# Designing a nanobody against a Legionella Vir region protein

The target is a Vir region protein from Legionella, and the sequence here may be a single domain of it.

Target sequence: MDMLINHDELGALCGLPHIQQLAYLRGIRPYMDVQTGITGIKRRISYQSISEQLYIEPHQGIKSQSFSRDQVRRAVSGLVRAGVIEVQSDGMQLILKCPLATRYFSVQNKAAINPPQKATT

The site centres on the target's helical stretch from Arg73 to Ala82 and the loop that follows, including Gly83, Glu86 and Val87. Residues between Gly11 and Gln20 also contribute, as do Tyr47, Leu94, Pro99 and Leu100. The binder is a 121-residue nanobody with three binding loops, CDR1 to CDR3.

Starting nanobody: QVQLVESGGGLVQAGGSLRLSCAASGFSISAWRMEWYRQAPGKEREGVAFIGSSGHGTRYADSVKGRFTISRDNAKNTVYLQMNSLKPEDTAVYYCNVQYVSDRLTILSYWGQGTQVTVSA

Folding the sequences together gives this model.
């Protein structure tokens, strides 16, 4: 299934560490429910699954590369600080909102950008 | 110590404009998503706008879209809210906010004291 990455998402990623950009593009955004903007409910994600999406197999002339669970967790925290994602989970399950992503409600409603949500503490 | 100080509020007639400022100290805003909230008497505090660390990811409440513009000046460590075409329903105390996010995704909100905006009919 095709995935639309809009210019706000790309702009917000610009200048972030590569692990953060890749964690978003490979490990989080593809699993987002396009109606709600929420990742991790209908399709589960974890720091492990994100790490697996960033793994580089050995190739001729290219060494393998993996990121530890701690590296991925810190990358997710960096994405939250930057405003690329928002934390929805309480810690038992990784549930993330993608507030800059285009959402699709229906043909009648067109794709819409969600308004800012109320603060949580 | 993290501090946020809002200024620029006041009394204005409907259709008028105001520019709010939020001067941050104790941290550099350059790495952080910054937000504006407002609270009208008897109502819950609501999100107005946020701006990502890069300046590219902005989002607005539907009620202010097209009239308000959030911006940041990282060199001055300051966030702005330009409010145009003000309506009586925009009357509220406006708060600047940053969400401190630890590497373990613990979130702690820091708020300014707020600045009063009053829009007369």

Numbering runs sequentially along each chain and follows no antibody scheme. Every structure and every change in binding is computed, not measured.

## 1. S54G and D103S

Do S54G and D103S confer improved recognition of the target?

Prediction: No, recognition is far worse than in the starting design.

In the starting binder, Ser54 in CDR2 hydrogen-bonds to the backbone of target Gly11. Asp103 in CDR3 lies against target Arg74, forms a salt bridge with Arg81 and makes backbone hydrogen bonds to Arg73 and Ser77. The variant has no reliable pose, so we cannot tell which change matters. We keep neither.

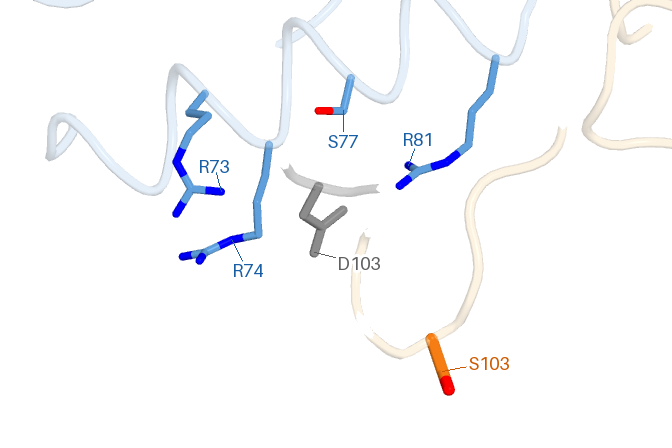
D103S laid onto the earlier pose near target Arg73, Arg74, Ser77 and Arg81, with the old side chain gray, the new one orange and target residues blue. In every panel, a dashed line is a polar contact in that particular model; the text counts only contacts that most of the models share.

## 2. F50L and L105R

How would you characterise the impact of F50L and L105R on the bound state?

Prediction: It is greatly destabilised.

The binder's Phe50, in CDR2, rests on target Pro99 and Leu100, while its Leu105, in CDR3, meets Val76, Ser77 and Val87. Shrinking the first and charging the second may spoil two largely nonpolar contacts, though the new complex is too uncertain to confirm this. The starting design stays.

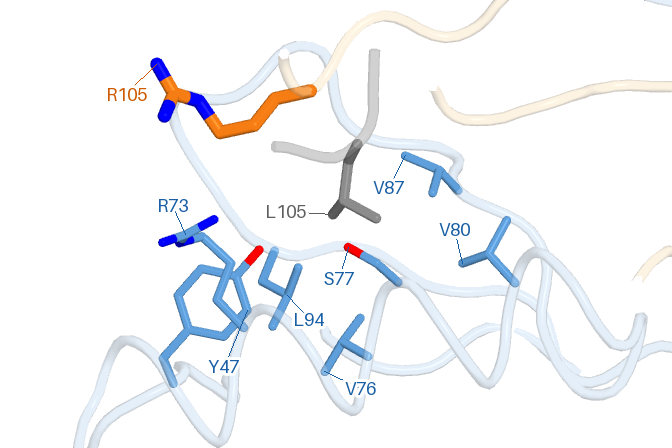
L105R laid onto the earlier pose near target Arg73, Val76, Ser77, Val80 and Val87.

## 3. G47V and S53F

Is binding preserved, improved or reduced following G47V and S53F?

Prediction: Sharply reduced.

The binder's framework Gly47 only grazes target Lys118. Its Ser53, in CDR2, sits against target Ala82, their backbones hydrogen-bonded. Both substitutions add nonpolar bulk, but without a dependable pose the contacts do not explain the loss. Both are dropped.

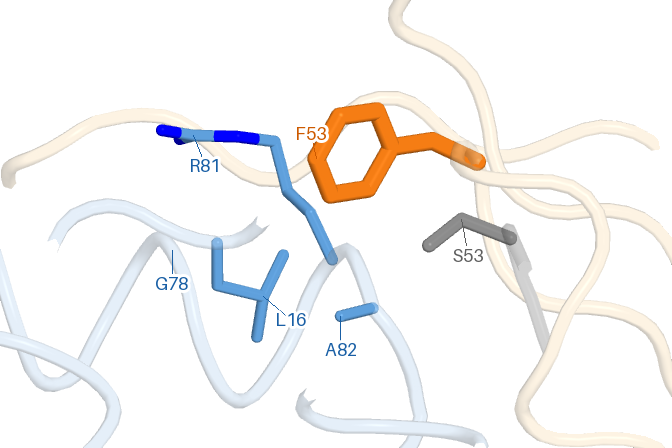
S53F beside target Leu16, Gly78, Arg81 and Ala82.

## 4. S53V and Q99Y

Can we order a design with S53V and Q99Y without worrying about losing binding?

Prediction: No, binding likely drops steeply.

Valine puts a branched side chain beside the binder's backbone bond to target Ala82, which might disturb it. The binder's Gln99, in CDR3, scarcely reaches target Thr120. The variant cannot be placed with confidence, and the starting design stands.

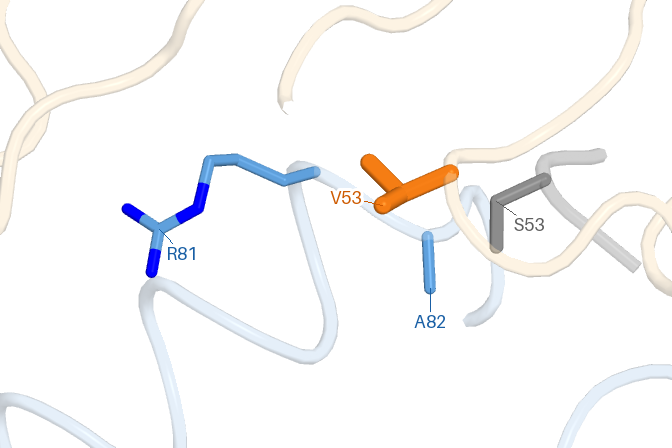
S53V beside target Arg81 and Ala82.

## 5. A31M and S53Y

In brief, what is the expected effect of A31M and S53Y on binding?

Prediction: They are expected to enhance it.

Where the binder's Ser53 lay against target Ala82 alone, Tyr53 spreads across Leu16, Arg81 and Ala82, and the backbone hydrogen bond shifts from Ala82 to Arg81. In CDR1, Ala31 brushed target Arg81 and Ala82, and Met31 only brushes Arg81. The broader aromatic contact is a plausible source of the gain, although neither substitution is tested alone. Both enter the best design so far.

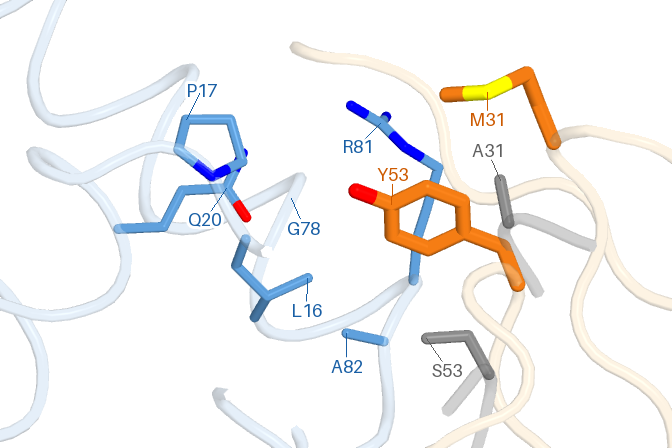
S53Y and A31M with target Leu16, Gln20, Gly78, Arg81 and Ala82.

## 6. V101G and L105T

Do V101G and L105T improve recognition?

Prediction: No, it falls far below that of the best design so far.

The binder's Val101, in CDR3, nestles against target Val80 and Arg81 and makes a backbone hydrogen bond to Arg81. Its Leu105 now contacts Ser77, Val87 and Asp90. Glycine removes a side chain and threonine shortens one, perhaps leaving CDR3 poorly anchored. No convincing pose emerges, and we discard the pair.

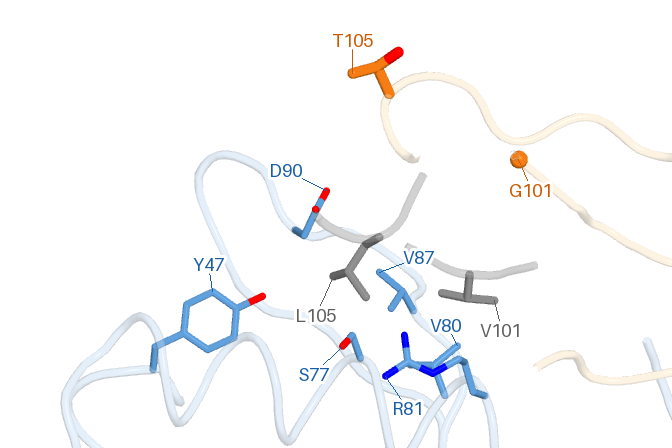
L105T and V101G laid onto the earlier pose near target Ser77, Val80, Arg81, Val87 and Asp90.

## 7. S54D and L105N

What do S54D and L105N do to the bound state?

Prediction: They destabilise it severely.

The binder's Ser54 now makes only glancing contact with target Ala12 and Leu16, and neither offers aspartate a countercharge. Asparagine at 105 brings a polar amide to where leucine covered target Val87. Either could be costly, but the modelled position is unreliable. Neither is retained.

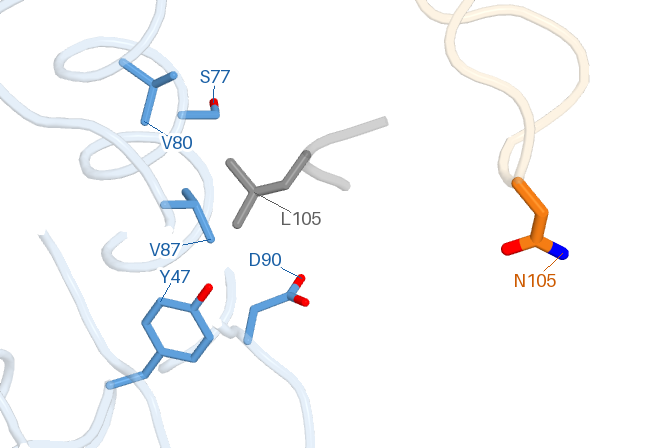
L105N laid onto the earlier pose near target Ser77, Val80, Val87 and Asp90.

## 8. Y53S and D103S

Following Y53S and D103S, is binding preserved, improved or reduced?

Prediction: Greatly reduced.

Returning binder position 53 to serine removes the ring that covered target Leu16, Arg81 and Ala82. Serine at 103 also gives up aspartate's salt bridge with target Arg81. With no trustworthy pose, we cannot apportion the loss. The best design so far is unchanged.

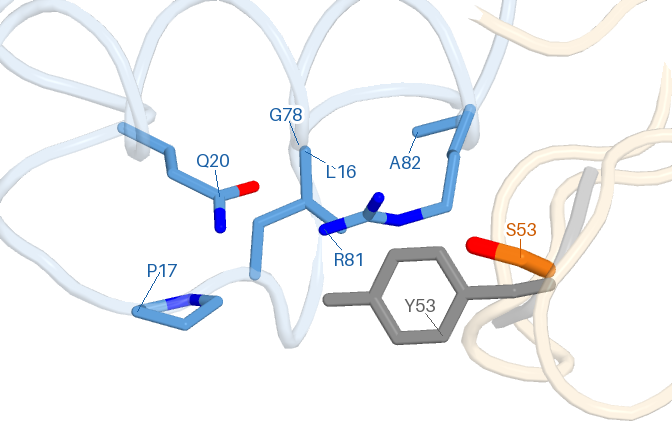
Y53S beside target Leu16, Gln20, Gly78, Arg81 and Ala82.

## 9. Y53W and S54M

Could we order Y53W with S54M and count on keeping binding?

Prediction: No, a large drop is likely.

Tryptophan is aromatic like the binder's Tyr53, but larger and differently shaped, while methionine lengthens the lightly engaged Ser54 next door. Together they may crowd the surface around target Leu16, though the complex is poorly defined. We set both aside.

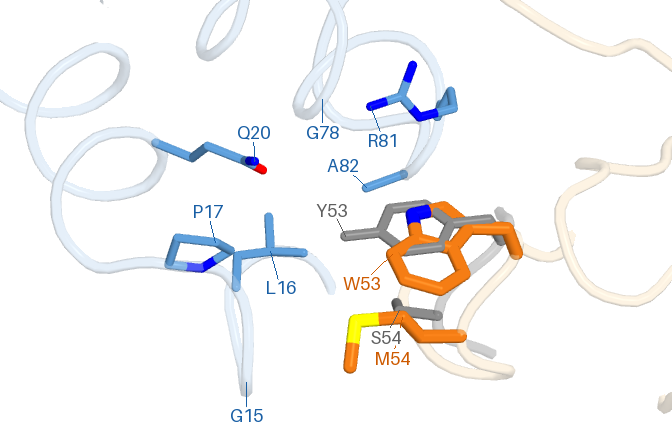
Y53W and S54M with target Gly15, Leu16, Gln20, Arg81 and Ala82.

## 10. M31E and D103A

What effect should we expect from M31E and D103A?

Prediction: Enhanced binding.

Met31 hardly touched target Arg81, whereas the binder's Glu31 forms both a salt bridge and a backbone hydrogen bond with it. Ala103 gives up aspartate's salt bridge to Arg81 and hydrogen bonds to Arg73 and Ser77, resting instead against Arg73 and Arg74. The acidic partner of Arg81 thus moves from CDR3 to CDR1.

Elsewhere, the binder's Tyr53 gains a hydrogen bond to target Gln20 and contact with Gly78, and its Tyr100 settles against Arg81. The gain may reflect this whole rearrangement. We carry both substitutions forward.

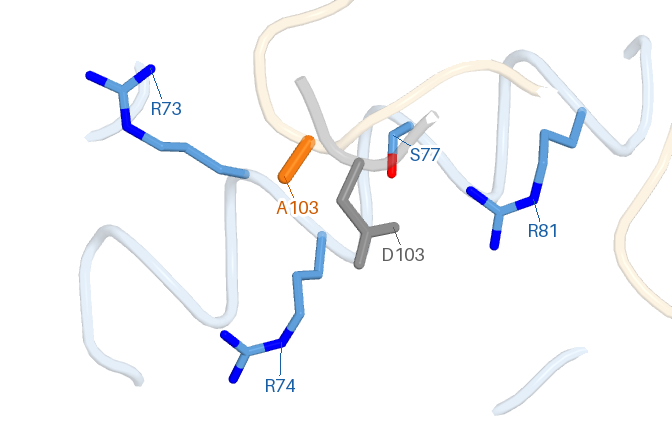
D103A beside target Arg73, Arg74, Ser77 and Arg81.

## 11. Y53K and S102G

Is the target better recognised with Y53K and S102G?

Prediction: No, recognition is much poorer than in the best design so far.

Lysine replaces the binder's well-seated Tyr53 with a positive charge near target Arg81, plausibly adding repulsion to lost packing. The binder's Ser102 just skims target Ser77, but glycine could loosen CDR3. The pose is unresolved, and neither change survives.

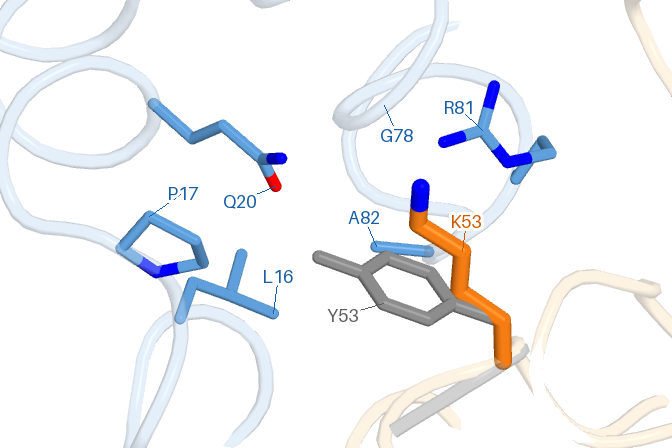
Y53K laid onto the earlier pose near target Leu16, Gln20, Gly78, Arg81 and Ala82.

## 12. A103V and L105T

How does the bound state respond to A103V and L105T?

Prediction: It is strongly destabilised.

Valine adds bulk where the binder's Ala103 meets target Arg73 and Arg74. Threonine shortens Leu105, which lies on target Ser77 and Val87. L105T also appears in design 6, making it a suspect, but neither variant isolates it or yields a credible pose. We keep alanine and leucine.

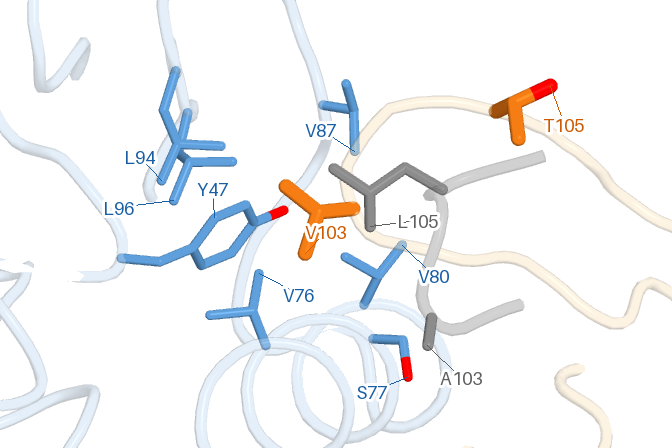
A103V and L105T laid onto the earlier pose near target Val76, Ser77, Val80 and Val87.

## 13. S102T and L105I

Do S102T and L105I preserve, improve or reduce binding?

Prediction: They reduce it greatly.

Both substitutions are conservative, yet both add branching next to the CDR3 backbone. That might distort the loop near target Ser77 and Val87, so nonpolar character alone may not suffice at binder position 105. The placement is too doubtful to show a cause, and both are dropped.

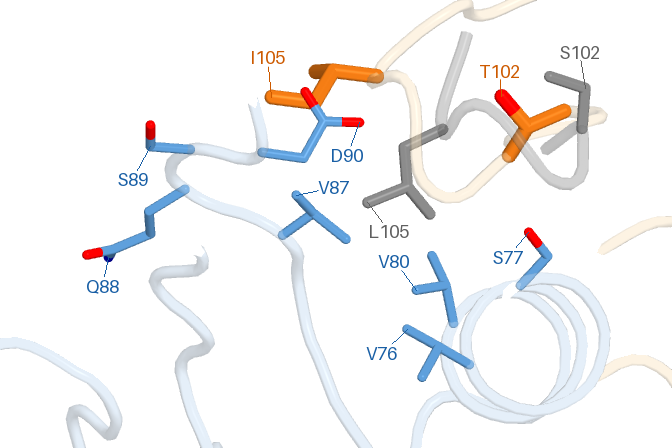
L105I and S102T with target Val76, Ser77, Val80, Val87 and Asp90.

## 14. E31W and F50L

Can we order E31W with F50L without risking binding?

Prediction: No, binding probably falls a long way.

Tryptophan cannot reproduce the salt bridge from the binder's Glu31 to target Arg81. Leucine removes the flat ring of Phe50, which now lies over target Ala82 and Gly83. Either loss might explain the result, though no firm pose is found. We adopt neither.

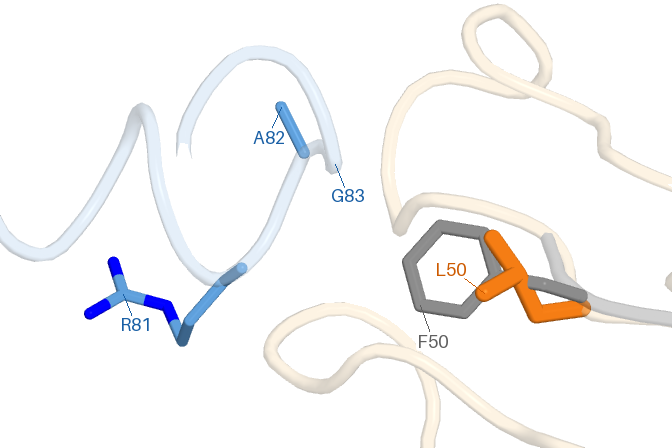
F50L laid onto the earlier pose near target Arg81, Ala82 and Gly83.

## 15. Y53F and Y100W

In short, what should Y53F and Y100W do to binding?

Prediction: They are expected to diminish it greatly.

Phenylalanine keeps the ring of the binder's Tyr53 but lacks the hydroxyl, its likely link to target Gln20. Tryptophan enlarges Tyr100 where it meets target Arg81. Phenylalanine at 53 also fares poorly in design 3, hinting that the hydroxyl matters, but both variants carry a second change and lack a reliable pose. Both tyrosines stay.

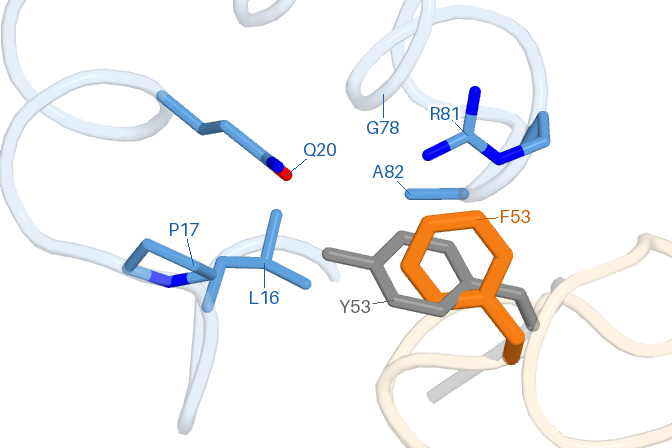
Y53F laid onto the earlier pose near target Leu16, Gln20, Gly78, Arg81 and Ala82.

## What this target wants from a binder

The best overall is design 10, which differs from the start by A31E, S53Y and D103A. It is predicted to bind far better than the start, with a confidently modelled interface.

Final nanobody: QVQLVESGGGLVQAGGSLRLSCAASGFSISEWRMEWYRQAPGKEREGVAFIGYSGHGTRYADSVKGRFTISRDNAKNTVYLQMNSLKPEDTAVYYCNVQYVSARLTILSYWGQGTQVTVSA

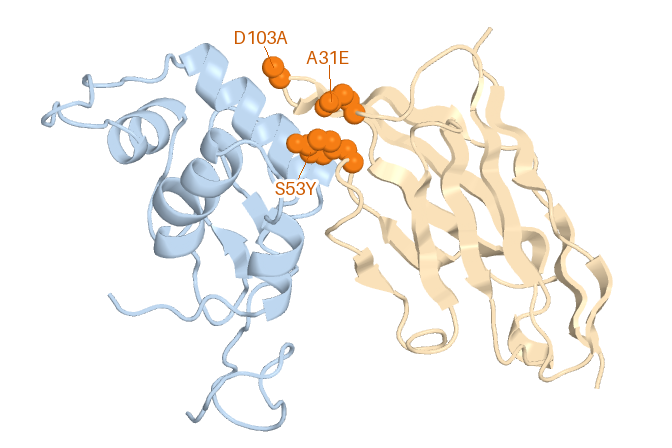
The whole final complex, with the target pale blue, the binder pale orange and side chains that differ from the start as orange spheres.

The predictions favor surrounding target Arg81 with an acid at binder position 31, tyrosines at 53 and 100, and valine at 101. Tyr53 also covers target Leu16 and hydrogen-bonds to Gln20. With Glu31 in place, a small alanine suits position 103.

The models also favor keeping the binder's Leu105 against target Ser77 and Val87, and its Phe50 over Ala82 and Gly83. The binder's Arg33 and Arg59 both pair with target Glu86, and its His56 contacts Ala12 and Cys14, although these three are never varied.

The predictions argue against replacing Tyr53 or Leu105, even with close relatives, and against shrinking Phe50 or putting glycine at 101 or 102. Because every substitution comes paired with another, these cautions about single positions remain inferences.